# A helical minibinder against ribosomal protein eL22

The binder covered a patch of large ribosomal subunit protein eL22 made mostly of loops, bordered by helices and a strand. This surface offered aromatic and aliphatic side chains, exposed backbone groups and several acidic residues. All structures and outcomes described here were computed, so they are predictions about binding rather than measurements.

Target sequence: MAPVKKSVMKGGKKKKQVLKFTLDCTHPVEDGIMDAANFEQFLQERIKVNGKAGNLGGGVVTIERSKSKITVTSEVPFSKRYLKYLTKKYLKKNNLRDWLRVVANSKESYELRYFQINQDEEEEEEED

Starting binder, 89 residues: GEPVSAEEVKREIREMIREFEKKNEKELVKKAKELLEFIEKDPKEARRRLVELVHEFLKKGFARKISRKFRKMFFLALEYIKQREAEEQ

Predicted structure:
Amino acid sequence: MAPVKKSVMKGGKKKKQVLKFTLDCTHPVEDGIMDAANFEQFLQERIKVNGKAGNLGGGVVTIERSKSKITVTSEVPFSKRYLKYLTKKYLKKNNLRDWLRVVANSKESYELRYFQINQDEEEEEEED
Amino acid sequence: GEPVSAEEVKREIREMIREFEKKNEKELVKKAKELLEFIEKDPKEARRRLVELVHEFLKKGFARKISRKFRKMFFLALEYIKQREAEEQ
Repeated sequence: MAPVKKSVMKGGKKKKQVLKFTLDCTHPVEDGIMDAANFEQFLQERIKVNGKAGNLGGGVVTIERSKSKITVTSEVPFSKRYLKYLTKKYLKKNNLRDWLRVVANSKESYELRYFQINQDEEEEEEED
Repeated sequence: GEPVSAEEVKREIREMIREFEKKNEKELVKKAKELLEFIEKDPKEARRRLVELVHEFLKKGFARKISRKFRKMFFLALEYIKQREAEEQ
């Protein structure tokens, strides 16, 4: 039997929702170590909709940036966790993985926070 | 929190200079010495030098241990610069 349920609840009778997630990059952008426009472009290029990247599903996903906050709006199912994954990938590409954590500060938002000096010592040993 | 002293920041910058010298990173040594020169003189110039140093550092993709040392210096320097900028306003 199929080990994975494909497209479970795809097009089901779930309420149509516009999903809106924010990524707050204020601290690293204001401090000069991260470029918000560059991160926005990375998301535009990497977000996949129906298996295809680069076109945001023809507009069913939109990305807006207000200064250092990026808002991703989706008319189709879209995982907040997927956004965290892409953000971590961006941080690694830019050698910032040791600098910034992607912290969920609400059900609909993430914030990029610096690792604390003492926290670095503890978390070095606990990474999986 | 507590105010960051200039001596604490300069100590961390000098430690990074030594690390960069060990690795024969001439451009990073140059930029770190420039930061050290300006850190107490001019917070705007110090900030520009810190950002330039960070960008050069991040190009290299150093191992995590070195990256953590650099980040510690970065936070102390940035906090000190912000303290100095606030005093000038």

The binder met the target with its third and fourth helices. On helix 3, Val54 rested on target Ile33, and His55 hydrogen bonded to the backbone of target Gly32. Helix 4 presented phenylalanines to target Trp99 and its neighbours, flanked by basic residues that paired with target carboxylates. Each candidate was made from the best design so far, the incumbent, and compared with it.

## The nonpolar patch and its borders

The first candidate combined L58Y, F74H and F75L. On helix 3, Leu58 had lain against target Asn95, Leu96 and Trp99, with a backbone hydrogen bond to Asn95. On helix 4, Phe74 had contacted target Ile33, Trp99 and Tyr114, while Phe75 had met Tyr114 and Ile117. Predicted affinity fell sharply, and no reliable pose emerged. Crowding at position 58 or added polarity at 74 may have disrupted the patch, but the substitutions could not be judged separately.

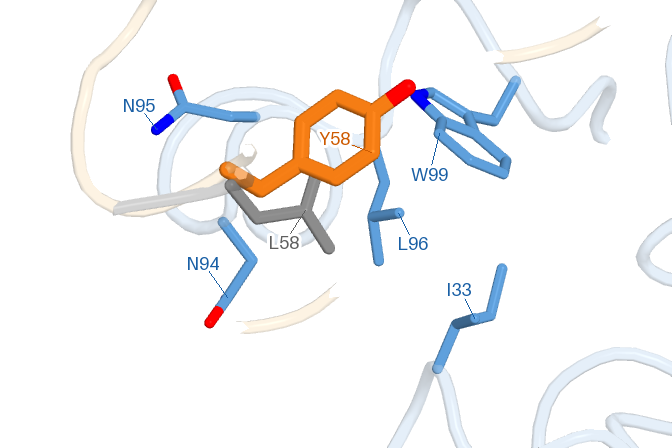
L58Y near target Ile33, Asn95, Leu96 and Trp99, with the variant laid onto the earlier pose, the old side chain gray, the new one orange and target residues blue. Only one of the repeated predictions is pictured each time, with dashes for its possible hydrogen bonds; only those that persist from model to model count as bonds in the text.

K72W replaced a helix 4 lysine that had no consistent contact with the target. The prediction was essentially unchanged, and the incumbent stayed. The tryptophan did reach target Ile117, but this peripheral contact apparently added little.

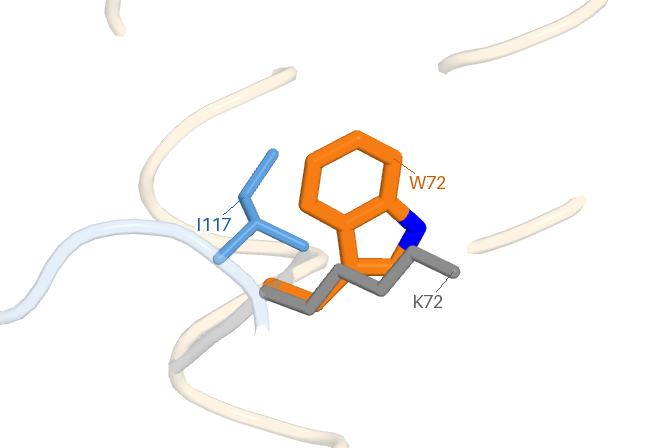
K72W beside target Ile117.

Next came R64Y, S67F and F74V, all on helix 4. Arg64 had formed a salt bridge with target Asp98, Ser67 had grazed Asp98 and Trp99, and Phe74 had lain against Ile33, Trp99 and Tyr114. This candidate came out far behind in the prediction and could not be placed with confidence. Like the first, it removed Phe74, suggesting that the large nonpolar ring mattered, although the lost charge or the bulk at position 67 could also have been responsible.

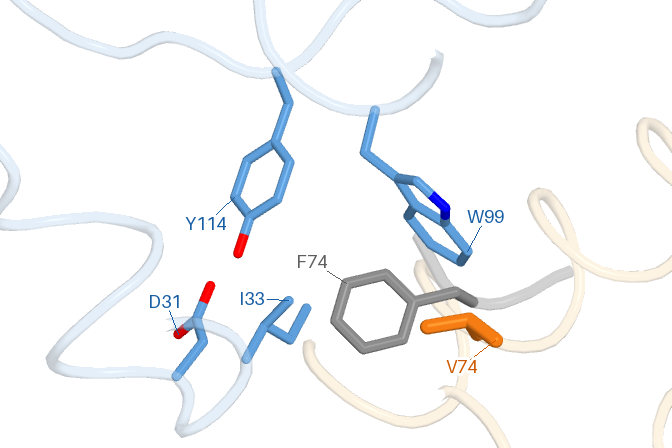
F74V among target Asp31, Ile33, Trp99 and Tyr114.

Farther along helix 4, L78K altered a leucine that had leaned on target Asp31. Predicted affinity rose, and the candidate became the incumbent. Lys78 kept that contact and added a salt bridge to Asp31, while binder Lys82 lost its own bridge to the same residue and Phe74 came into contact with it. Lysine probably suited the site because its methylene groups could pack much as leucine had, while its amino group complemented the carboxylate.

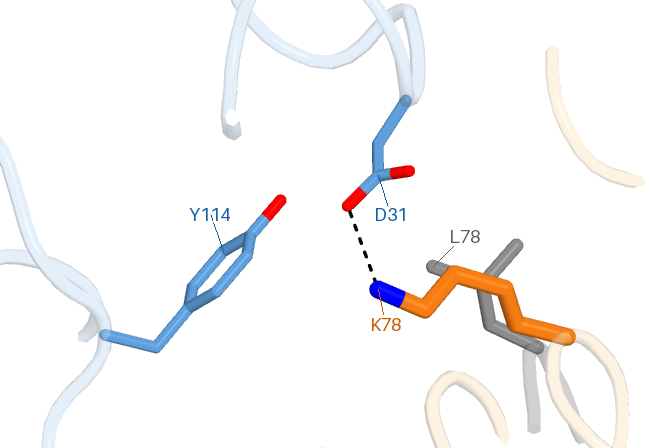
L78K with target Asp31 and Tyr114.

## The loop from Asn95 to Trp99

R64A, S67D and F70N were introduced together on helix 4. In the incumbent, Arg64 paired with target Glu121, Ser67 lightly touched Asp98 and Trp99, and Phe70 rested on Trp99. The candidate came out behind in the prediction. Ala64 had no lasting contact, Asn70 only brushed Trp99, and binder Val54 moved from Ile33 to Trp99. Asp67 packed against Trp99 and hydrogen bonded to it, but placed a negative charge near target Asp98. That repulsion, the missing salt bridge and the reduced aromatic packing were all plausible costs.

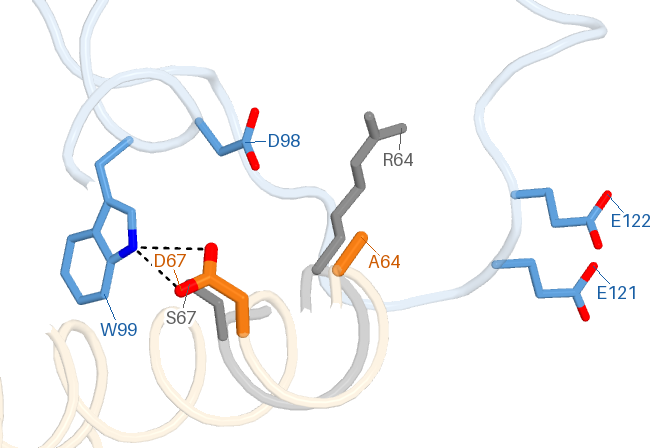
S67D and R64A near target Asp98, Trp99, Glu121 and Glu122.

K59A shortened a helix 3 lysine that had only skimmed target Asn95. Predicted affinity fell, so Lys59 was retained. The alanine made no steady contact, but losing so slight a touch hardly explained the result. The lysine's charge may have helped at longer range on this acidic surface.

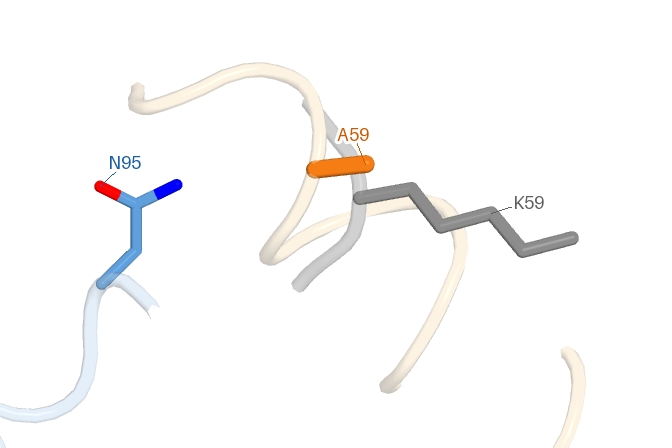
K59A beside target Asn95.

R71Q changed a helix 4 arginine that packed against target Asp98 and Trp99 and hydrogen bonded to the Asp98 backbone. Its salt bridge to Asp120 in the starting design was already absent from the incumbent. The candidate came out ahead in the prediction and was carried forward. Gln71 preserved the hydrogen bond and the Trp99 contact, while binder Val54 gained packing on Trp99 and Arg64 on Asp98. A neutral amide could evidently serve here, and it may have let neighbouring residues settle closer to the loop.

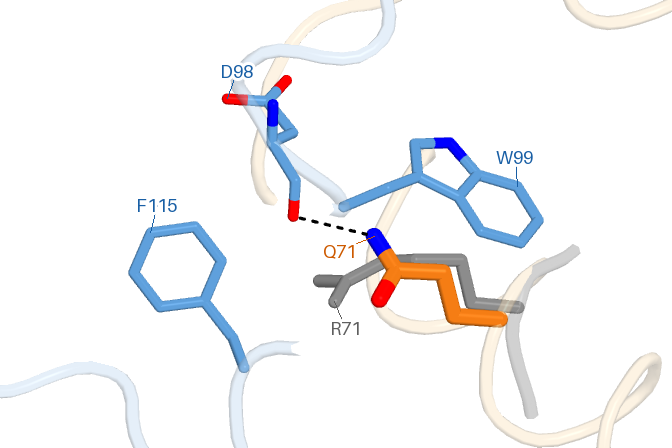
R71Q with target Asp98, Trp99 and Phe115.

One helical turn away, S67T added a methyl group to the serine that grazed target Asp98 and Trp99. Predicted affinity held level, and the serine stayed. Threonine packed on Trp99, so there seemed to be room for a slightly larger side chain, though little to gain from it.

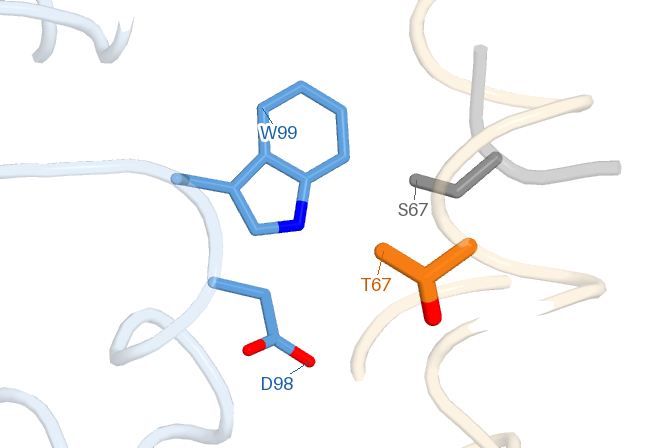
S67T next to target Asp98 and Trp99.

The adjacent substitution, R68Y, replaced an arginine that by then made only glancing contact with target Asp98, Phe115 and Asp120. Neither design pulled ahead in the prediction, leaving the incumbent in place. Tyr68 merely brushed Ile117, and probably neither side chain was engaged enough to matter.

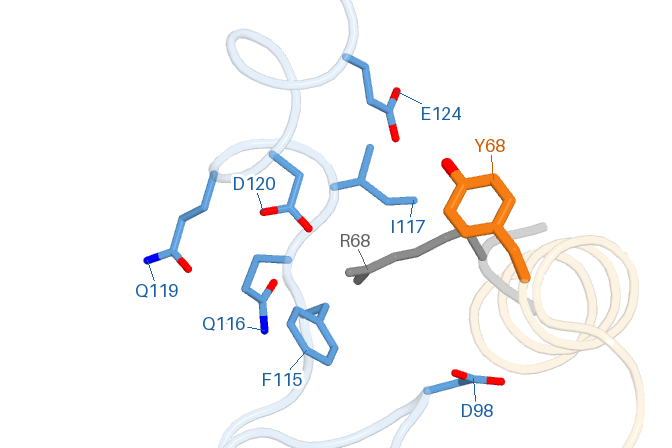
R68Y near target Asp98, Phe115, Ile117 and Asp120.

## Helix 3 and the outer positions

Another candidate joined F57L and L58V on helix 3 with Q71E on helix 4. Phe57 had lightly touched target Trp99. Leu58 had packed on Ile33, Asn95, Leu96 and Trp99 and bonded to Asn95 through its backbone, and Gln71 had contacted Trp99 and bonded to the Asp98 backbone. Predicted affinity dropped steeply, with no dependable pose. Smaller side chains may have left gaps around Trp99. Glutamate also lacks glutamine's hydrogen bond donor and would have brought negative charge near Asp98, but no single cause was isolated.

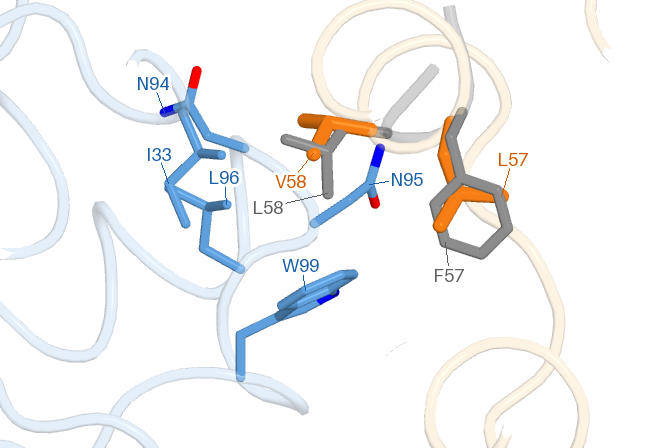
L58V and F57L near target Ile33, Asn95, Leu96 and Trp99.

E15K, H55N and R64K spanned helices 1, 3 and 4. Glu15 had no regular target contact, His55 bonded to the backbone of target Gly32, and Arg64 packed on Asp98 and now paired with Glu124. This combination came out ahead in the prediction and became the incumbent. The pose shifted: Asn55 kept the Gly32 hydrogen bond, while Lys15 just reached target Glu126 and Lys64 just reached Asp98. These light contacts did not account for the gain. Greater positive charge or better seating may have helped, but no one substitution could take the credit.

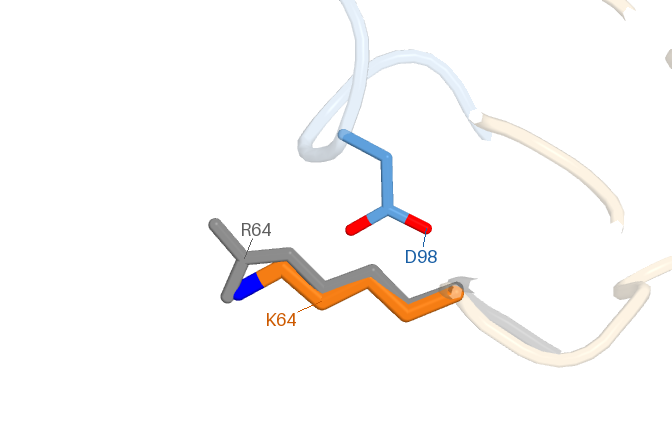
R64K near target Asp98, with the old binder laid onto the new pose.

L58I exchanged an isomer for the leucine that touched target Ile33, Asn95, Leu96 and Trp99. The prediction hardly moved, and Leu58 remained. Isoleucine reproduced those contacts and the backbone bond to Asn95. Elsewhere, binder Ser67 lost the hydrogen bond it now made to Trp99, Phe74 left Ile33, and Phe75 left Trp99. Matching size and hydrophobicity probably made the exchange tolerable.

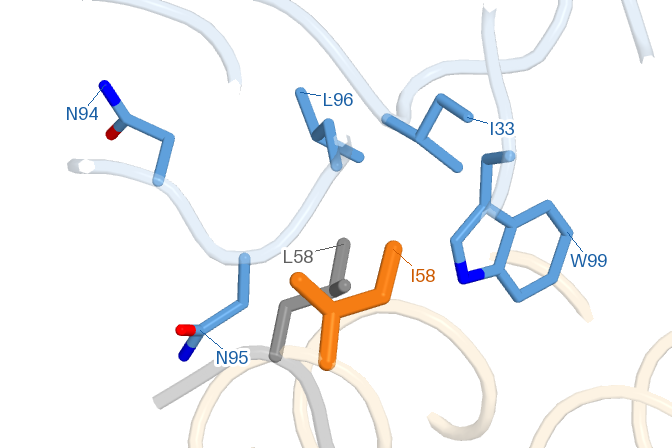
L58I among target Ile33, Asn95, Leu96 and Trp99.

On helix 1, E12D shortened a glutamate with no persistent target contact. Predicted affinity stayed about the same, and the substitution was not adopted. Asp12 was equally detached. The bond from binder Ser67 to target Trp99 again disappeared without apparent cost, suggesting that it contributed little.

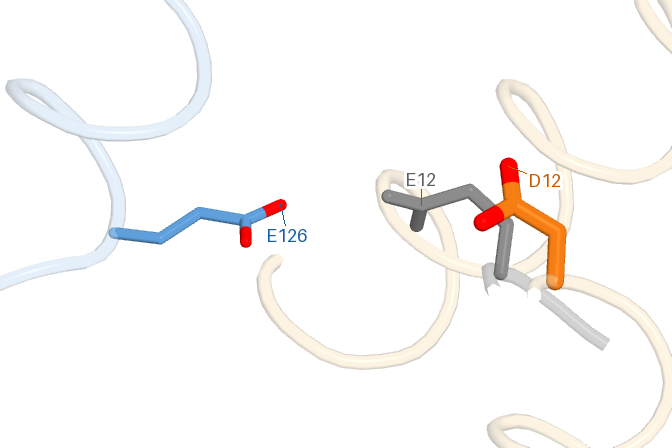
E12D with target Glu126.

## The side facing Tyr114 and Ile117

E12Q on helix 1 and G61A in the loop after helix 3 were tried with Q71N. Glu12 had made no steady contact, and Gly61 had grazed target Asn95. Gln71 had bonded to the Asp98 backbone while packing on Trp99 and Ile117. The candidate fell far behind in the prediction. Asn71 kept the packing but lost the hydrogen bond, and binder Phe75 parted from Trp99. Neither Gln12 nor Ala61 held a target contact. Asparagine may have been too short to reach the backbone, although replacing a loop glycine could also have strained the binder.

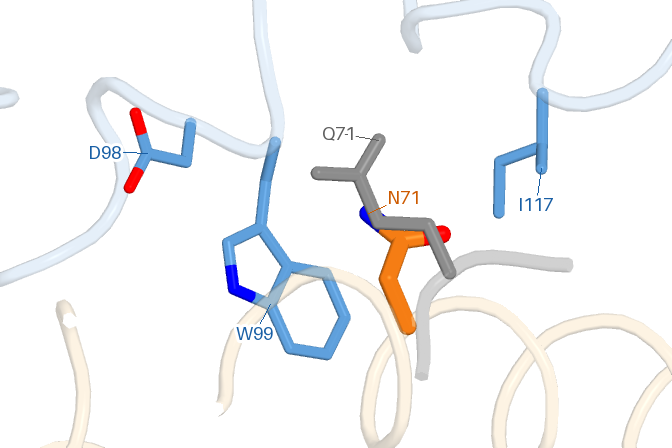
Q71N with target Asp98, Trp99 and Ile117.

Q71Y alone put an aromatic ring in place of the same glutamine, which linked target Asp98, Trp99 and Ile117. It finished level with the incumbent in the prediction and was not kept. In a shifted pose, Tyr71 packed on Trp99, Tyr114, Phe115 and Ile117 and bonded to the backbone of Phe115 instead of Asp98. Binder Val51 gained contact with Gly32, Phe74 with Tyr114, and Ser67 formed a backbone hydrogen bond with Trp99. However, Leu58 left Ile33, Phe74 left Asp31 and Phe75 left Trp99, so gains and losses appeared to cancel.

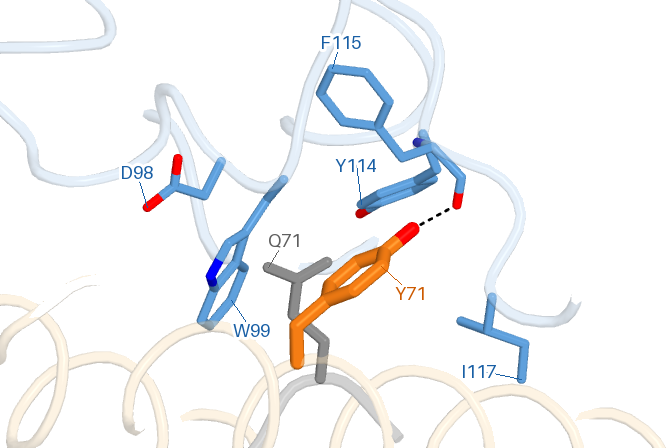
Q71Y among target Asp98, Trp99, Tyr114, Phe115 and Ile117.

F75H made a smaller, more polar ring of the helix 4 phenylalanine that lay against target Trp99, Tyr114 and Ile117. Predicted affinity showed no clear change, and the incumbent stood. His75 retained only the Tyr114 contact, which suggested that the broader packing here was dispensable.

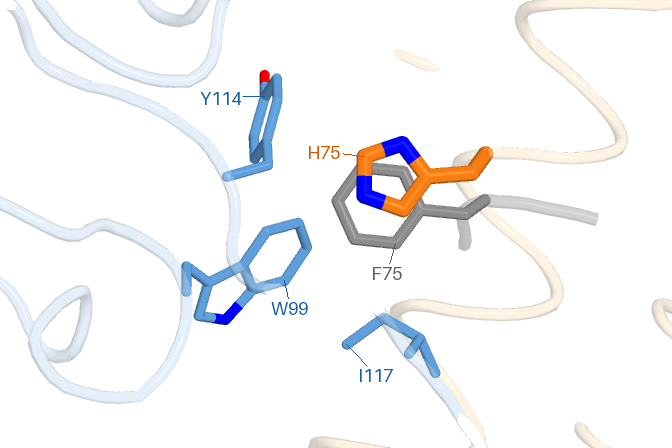
F75H near target Trp99, Tyr114 and Ile117.

## What the eL22 surface favored

The best design overall carried E15K, H55N, R64K, R71Q and L78K. It came out far ahead of the starting binder in the prediction, with a confidently modelled interface.

Final binder: GEPVSAEEVKREIRKMIREFEKKNEKELVKKAKELLEFIEKDPKEARRRLVELVNEFLKKGFAKKISRKFQKMFFLAKEYIKQREAEEQ

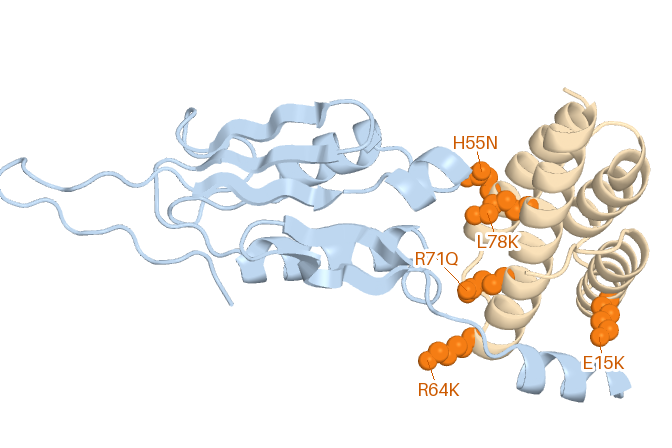
The whole final complex, with the target pale blue, the binder pale orange and side chains that differ from the start shown as orange spheres.

The predictions favored a nonpolar enclosure around target Trp99, supplied by binder Val54, Phe57, Leu58, Phe70, Phe74 and Phe75 and extending onto target Ile33. Position 58 accepted leucine or isoleucine, and position 75 tolerated histidine. Phe74 appeared worth preserving, although it was only ever replaced alongside other residues.

Around this centre, the predictions favored lysine at binder position 78 to pair with target Asp31, and lysine over alanine at 59. Asparagine or histidine at 55 could bond to the Gly32 backbone, and serine or threonine suited 67. Position 71 did best with a neutral side chain long enough to reach the target backbone, either glutamine or tyrosine.

Added aromatic rings at binder positions 68 and 72 brought no predicted benefit. On the weaker evidence of combined substitutions, the predictions favored avoiding acidic side chains near target Asp98, keeping binder Gly61, and not shrinking or adding polarity to the side chains at 57, 58, 70 and 74 that enclosed Trp99.